Biochemist: A leucine on a loop of this bacterial acyl-CoA thioesterase sits against the strands of an 81-residue minibinder.

The target sequence is: MFHSARTGEATTVERQRGVTLRFLAEPGDVNFGGKVHGGAVMKWIDQAGYTCAAGWTGTYCVTVYVGGIHFLAPIRVGELVEVRALVIRTGRTSLDIAVDVYAGDPKGTERRRTGHCVIVFVSLDADLRPAPVPPWGPRDEMDRALAAYAERLGELRTQMDREMNEKLGALQR

The starting binder is: SWPEVEDDFVYFKSQDDKNVIGEIVERDDDPDDGFYSLTLDAIDEDGDEFKLLLIFTSPNTAVLVEKDKDGNIYIKTLFRN

This is the structural model for those sequences.
Amino acid sequence: MFHSARTGEATTVERQRGVTLRFLAEPGDVNFGGKVHGGAVMKWIDQAGYTCAAGWTGTYCVTVYVGGIHFLAPIRVGELVEVRALVIRTGRTSLDIAVDVYAGDPKGTERRRTGHCVIVFVSLDADLRPAPVPPWGPRDEMDRALAAYAERLGELRTQMDREMNEKLGALQR
Amino acid sequence: SWPEVEDDFVYFKSQDDKNVIGEIVERDDDPDDGFYSLTLDAIDEDGDEFKLLLIFTSPNTAVLVEKDKDGNIYIKTLFRN
Repeated sequence: MFHSARTGEATTVERQRGVTLRFLAEPGDVNFGGKVHGGAVMKWIDQAGYTCAAGWTGTYCVTVYVGGIHFLAPIRVGELVEVRALVIRTGRTSLDIAVDVYAGDPKGTERRRTGHCVIVFVSLDADLRPAPVPPWGPRDEMDRALAAYAERLGELRTQMDREMNEKLGALQR
Repeated sequence: SWPEVEDDFVYFKSQDDKNVIGEIVERDDDPDDGFYSLTLDAIDEDGDEFKLLLIFTSPNTAVLVEKDKDGNIYIKTLFRN
């Protein structure tokens, strides 16, 4: 219910597990081939991920890890882009956001998945201390699958870092 | 440069090649992700004071977060040579 109108009166929004950014792909987003370039998609993913993380925590969040970005299909100028970000795991001061990019004809109802990424954020207080994240828990089988996926990505991240350190060490000997 | 941690202090050079010393005011270990962080009260060689957060994301990578006096946040990724 809206209050009586006053110039500059703020409204409130509920904190949500997910956020969807929606916009038309613009000529400024394309490469020479007329398709949206990967850098624009990466920027959209980062913006949606941050918006979702900060909206969930109520704090500033810093990106500490970006999982592999999957570019699944091209996007063309004039298509409606939906960047769907969702909390899929929370730790004490960190959270994992799954970001999926969809695109399609704004006049139609079909949306095809064009990209996917998981981003890890750390919540910060005003003194740059890691701050508690409101816990999120799975409510159904899909949520449990998403949480398990996030945990597996964390394990693979650790494994990958270990292998990189071993190979770089060998090359520097 | 990669930060040198000794006791309650961290030493490194800024992008402007200035010496910075930070006093560790908070240590935090996130067991779910394995991230280790240090919150620092820092001062550079010109006497400028600022807040820093150093998040170690692997043995050879870290995220450095600086908050300036106007509240602006600056983030830099550090790599160990």

What surrounds that leucine?

Structural biologist: It is target L128, beside a hydrophobic strand surface formed by V62, V64, V120, V122 and L124. Target R89, R92 and R129 add positive charge. All the structures and binding effects here are computed, and only experiments could confirm them. We compare each candidate with the reference, the best design so far.

Biochemist: What does the binder mutation D30→N do?

Structural biologist: Predicted affinity stays about level. The aspartate only grazes target R92 and T93, while the asparagine rests against R92. Elsewhere, binder T39 loses its hydrogen bond to the target L128 backbone. The starting design remains the reference.

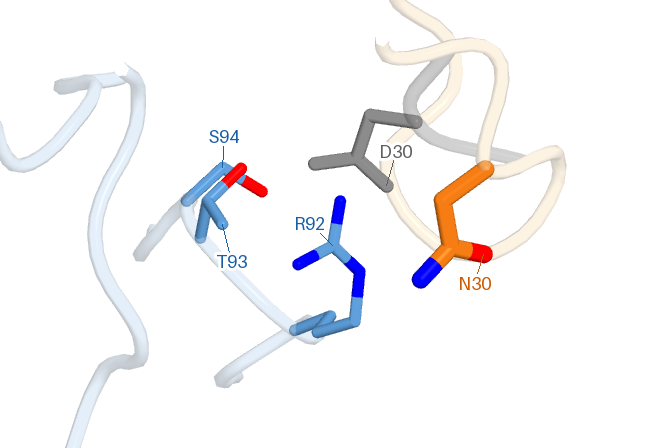
Binder D30→N near target R92, T93 and S94, with the old side chain gray, the new one orange and target residues blue. Only one of the repeated predictions is pictured each time, with dashes for its possible hydrogen bonds; the text follows the consensus of the predictions, so the two can differ.

Biochemist: How about F35→T + L53→M + P59→Y + V63→Y?

Structural biologist: Predicted affinity falls sharply, and the candidate cannot be placed reliably on the target. In the reference, binder F35 covers target V64 and V120, and binder L53 meets target L124 and L128. Losing the aromatic ring plausibly hurts, but no single mutation can be blamed.

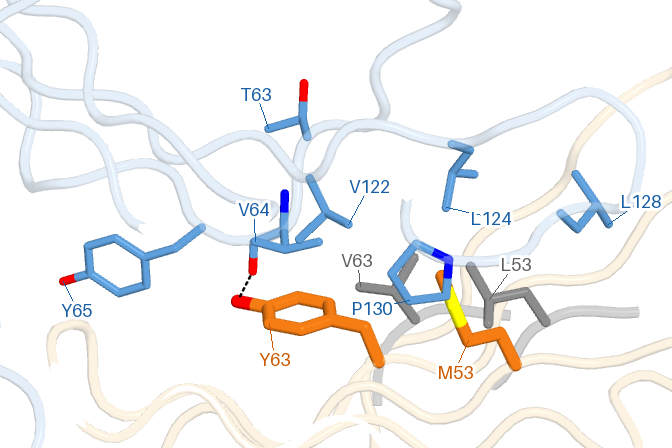
Binder L53→M + V63→Y with target T63, V64, V122, L124 and L128.

Biochemist: And D33→E + T39→W + L52→A + T57→I?

Structural biologist: The modelled interaction gets weaker, and the binding geometry is uncertain. In the reference, binder D33 forms a salt bridge with target R89, binder T39 bonds to the target backbone, and binder T57 touches target V64. Larger side chains might disturb any of these, though the new contacts are unknown.

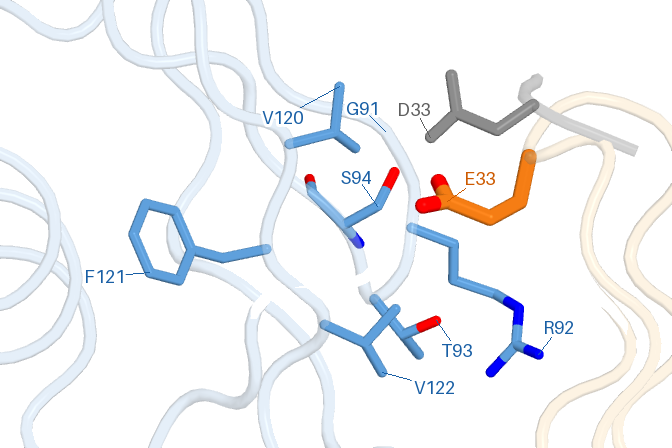
Binder D33→E, with the candidate overlaid on the reference pose, near target G91, R92, S94 and V120.

Biochemist: What happens with T39→V alone?

Structural biologist: Predicted affinity hardly moves. Valine resembles threonine in shape and still lies against target R129, but it has no hydroxyl to bond with the L128 backbone. Binder L53 gains contact with target P130, while binder V65 loses target V62. That hydrogen bond appears dispensable.

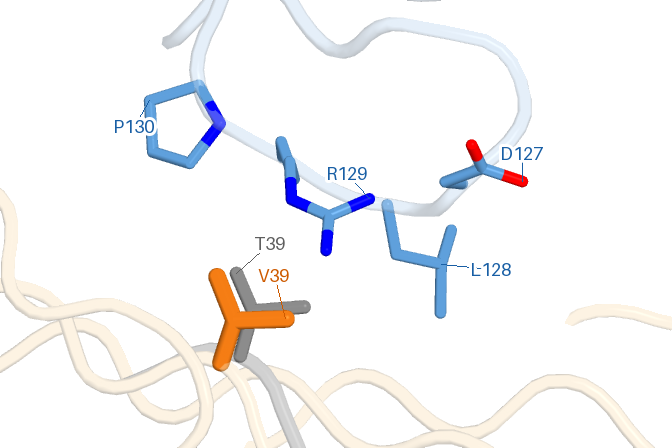
Binder T39→V beside target D127, L128, R129 and P130.

Biochemist: Does L52→F change anything?

Structural biologist: The modelled interaction is about as strong as before. Either side chain only brushes target L128, so the larger ring seems to find little to cover. Binder L53 again reaches target P130, and binder T39 loses its hydrogen bond.

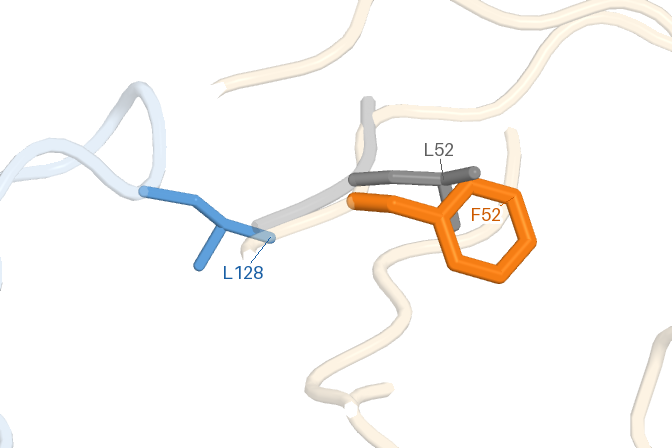
Binder L52→F near target L128.

Biochemist: What about reversing a charge with E26→K?

Structural biologist: Predicted affinity is essentially unchanged. The salt bridge to target R129 disappears, although lysine still lies along that arginine, and binder T39 loses its hydrogen bond. Meanwhile the binder D29 backbone bonds to target R92, and binder S37 and L53 meet target P130. These gains may compensate, or the salt bridge may contribute little.

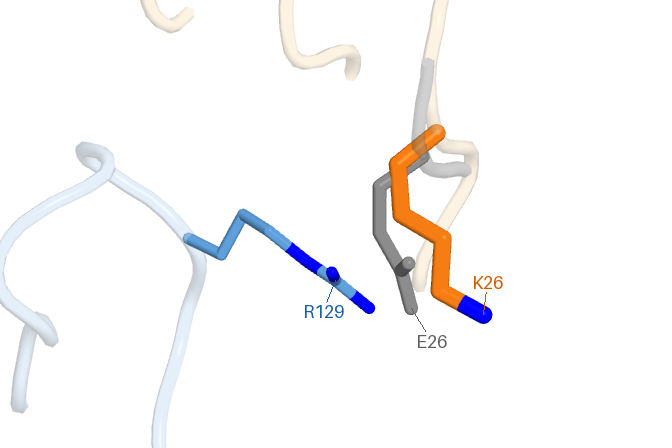
Binder E26→K beside target R129.

Biochemist: How does D28→E + D30→M + L53→R + I55→K fare?

Structural biologist: It is predicted to destabilize the complex greatly, and no dependable arrangement emerges. In the reference, binder L53 and I55 cover target L124, L128, V64 and V122, while binder D28 pairs with target R92. Burying charges against hydrophobic side chains is costly, which is a likely explanation, though the mutations are not separated here.

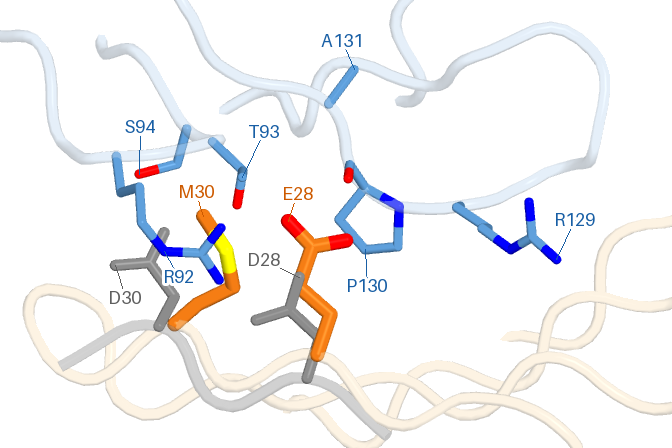
Binder D28→E + D30→M, overlaid on the reference pose, near target R92, T93, S94, R129 and P130.

Biochemist: What does E66→Y give?

Structural biologist: There is no appreciable shift in predicted affinity. Both residues merely skim target L128. Elsewhere, binder L53 gains a contact, binder E26, D28 and T39 lose some, and binder K51 approaches the similarly charged target R129, with little net effect.

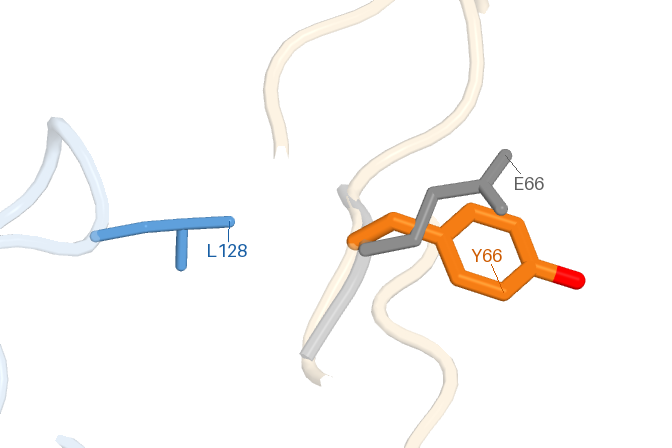
Binder E66→Y near target L128.

Biochemist: And N60→H, in a binder loop?

Structural biologist: The modelled interaction holds steady. Histidine touches target N165 and hydrogen-bonds to it just as asparagine does, so either polar side chain seems to serve beside this helix. The reference is still the starting design.

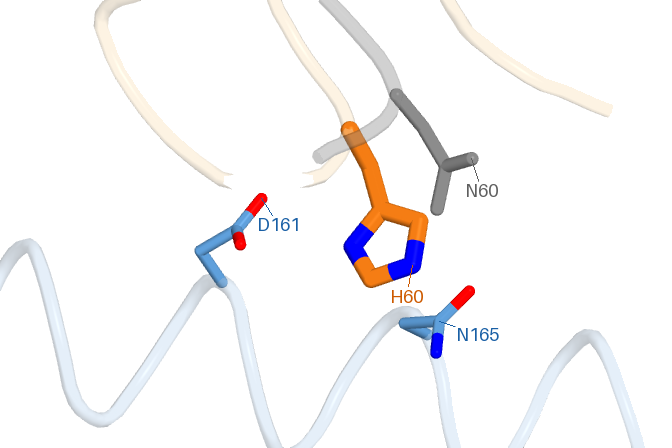
Binder N60→H with target D161 and N165.

Biochemist: What about D33→Y, in another loop?

Structural biologist: Predicted affinity rises sharply, and this candidate becomes the reference. Aspartate offers a salt bridge to target R89 and a hydrogen bond to S94. Tyrosine instead nestles against target R89, G91, S94, L95, D96 and V120, with hydrogen bonds to the R89 and D96 backbones and the D96 side chain. Nearby, binder D29 and D30 gain hydrogen bonds to target R92 and S94, although binder I55 loses target V64. I infer that a ring with a polar tip suits this partly polar surface, filling space that aspartate leaves empty.

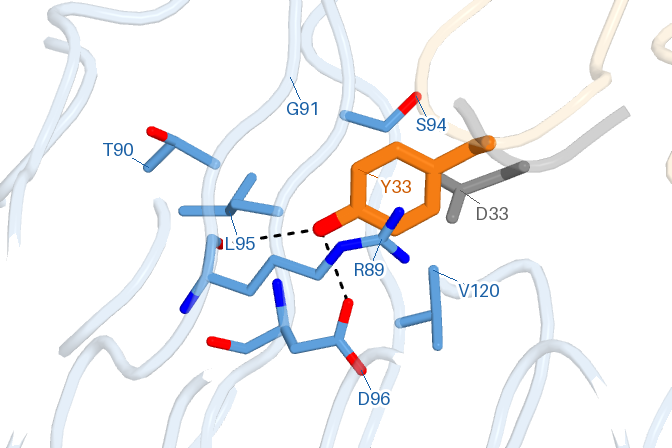
Binder D33→Y among target R89, G91, S94, L95, D96 and V120.

Biochemist: With Y33 in place, what does L53→V do?

Structural biologist: The modelled interaction gets stronger, so V53 joins the reference. Valine keeps leucine's contacts with target L124 and L128 but gives up P130. Binder I55 regains target V64, binder V65 reaches target L124, and binder K51 shifts from target L128 to D127. Binder N60 loses its hydrogen bonding to target D161. Valine favors strands, and its smaller size may let its neighbors settle closer.

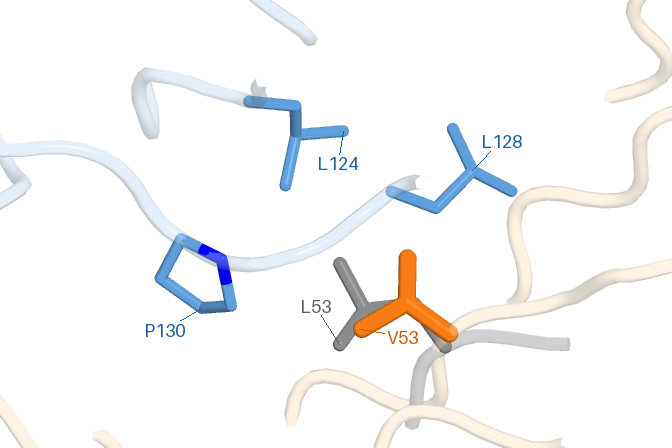
Binder L53→V with target L124, L128 and P130.

Biochemist: How does S58→R compare?

Structural biologist: Predicted affinity is much the same. Serine hydrogen-bonds to target D161, whereas arginine lies against target Y65, R157 and D161 without that bond. Binder N60 recovers its bonding to D161, and binder P59 meets target T158. The wider contact brings no clear benefit, so S58 stays.

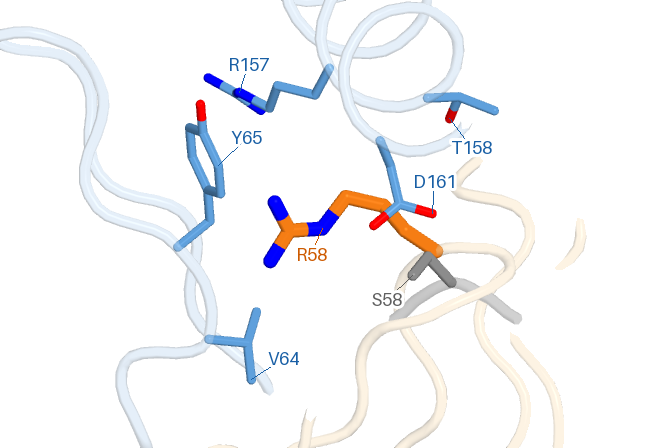
Binder S58→R near target Y65, R157, T158 and D161.

Biochemist: What comes of D29→F + K51→L + L52→A + I75→V?

Structural biologist: Together they are predicted to stabilize the complex, and all are carried forward. Binder F29 loses aspartate's salt bridge to target R92 but keeps the bond made through its own backbone. Binder L51 touches target L128 as well as D127, and removes a positive charge near R129. Binder A52 stays marginal, and V75 retains contact with target V62. Relief of repulsion and better hydrophobic contact at position 51 could explain the gain, but the credit belongs to the set.

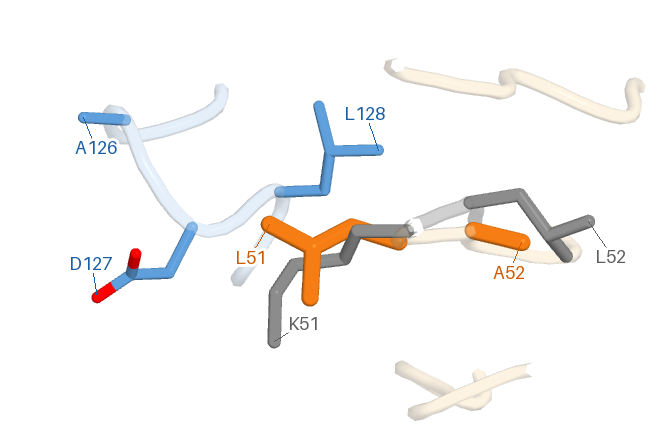
Binder K51→L + L52→A beside target A126, D127 and L128.

Biochemist: What is the effect of T39→D?

Structural biologist: Predicted affinity falls, so threonine stays. Aspartate still touches target R129 but loses the hydrogen bond to the L128 backbone. Binder E26 also parts from R129, and binder L51 from L128. A carboxylate may be poorly accommodated against this loop and unsettle its neighbors, even with an arginine close by.

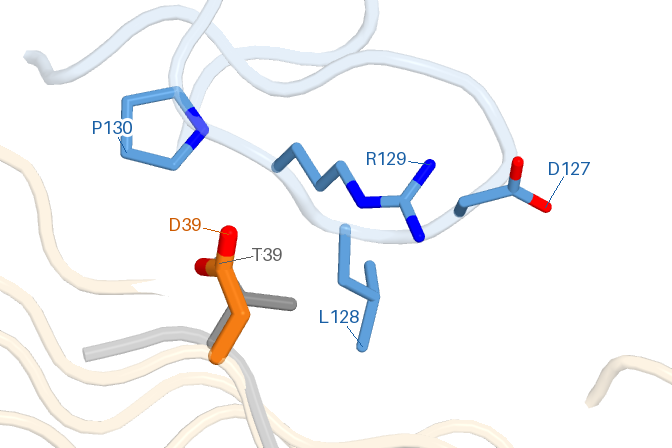
Binder T39→D beside target D127, L128, R129 and P130.

Biochemist: And V75→A?

Structural biologist: The modelled interaction is roughly as strong. Valine sits against target V62 and alanine scarcely reaches it, which suggests that this contact contributes little. The reference keeps V75.

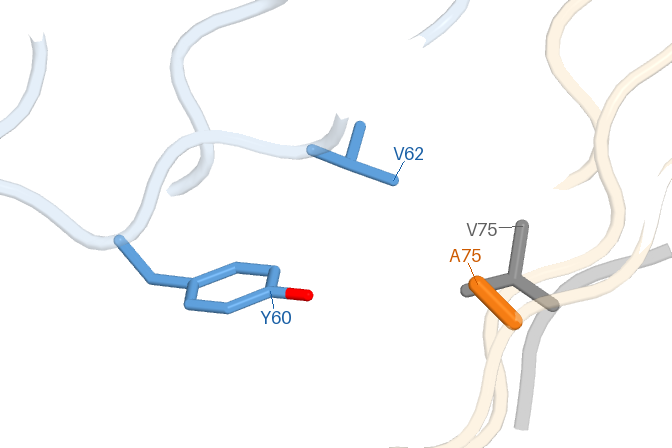
Binder V75→A near target Y60 and V62.

Biochemist: What does T39→V do on this reference?

Structural biologist: Predicted affinity again stays about level, and T39 is retained. Valine keeps the contact with target R129 without bonding to the L128 backbone. Since valine and aspartate both lose that bond, the penalty for aspartate more likely reflects its charge or shape.

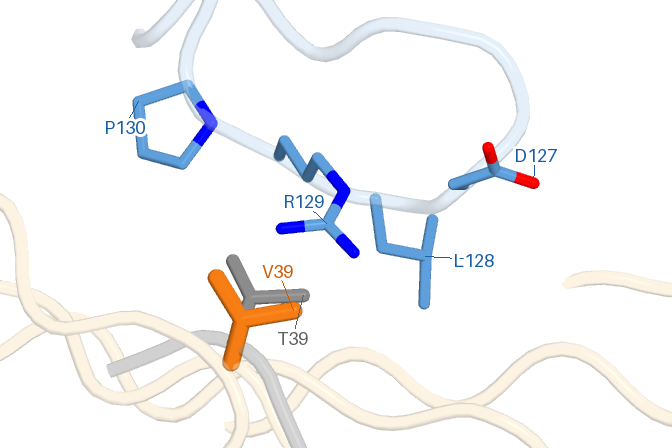
Binder T39→V with target D127, L128, R129 and P130.

Biochemist: Which candidate ranks highest overall?

Structural biologist: The one carrying D29→F + D33→Y + K51→L + L52→A + L53→V + I75→V. Its predicted affinity is far above that of the start, and its interface is modelled with confidence.

Its sequence is: SWPEVEDDFVYFKSQDDKNVIGEIVERDFDPDYGFYSLTLDAIDEDGDEFLAVLIFTSPNTAVLVEKDKDGNIYVKTLFRN

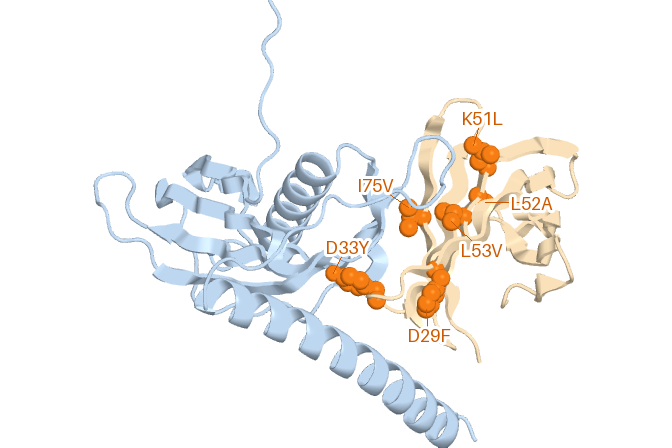
The whole final complex, with the target pale blue, the binder pale orange and side chains that differ from the start as orange spheres.

Biochemist: So what does this target want from a binder?

Structural biologist: The predictions favor tyrosine at binder position 33, combining broad contact with hydrogen bonds around target R89 and D96, and a compact valine at 53 against target L124 and L128. Both preferences rest on single mutations. Binder F35, I55 and V65 cover the target's hydrophobic strands and L51 meets target L128, though their individual contributions are not isolated. Around them, binder residues 28 to 32 make largely polar contacts with the target's R92 loop, and position 39 accepts a small branched side chain, threonine or valine.

Binder positions 26, 30, 52, 58, 60, 66 and 75 tolerate the single mutations examined. The predictions argue against aspartate at 39 and, less certainly because those mutations come in groups, against charges at 53 and 55 or losing the aromatic ring at 35.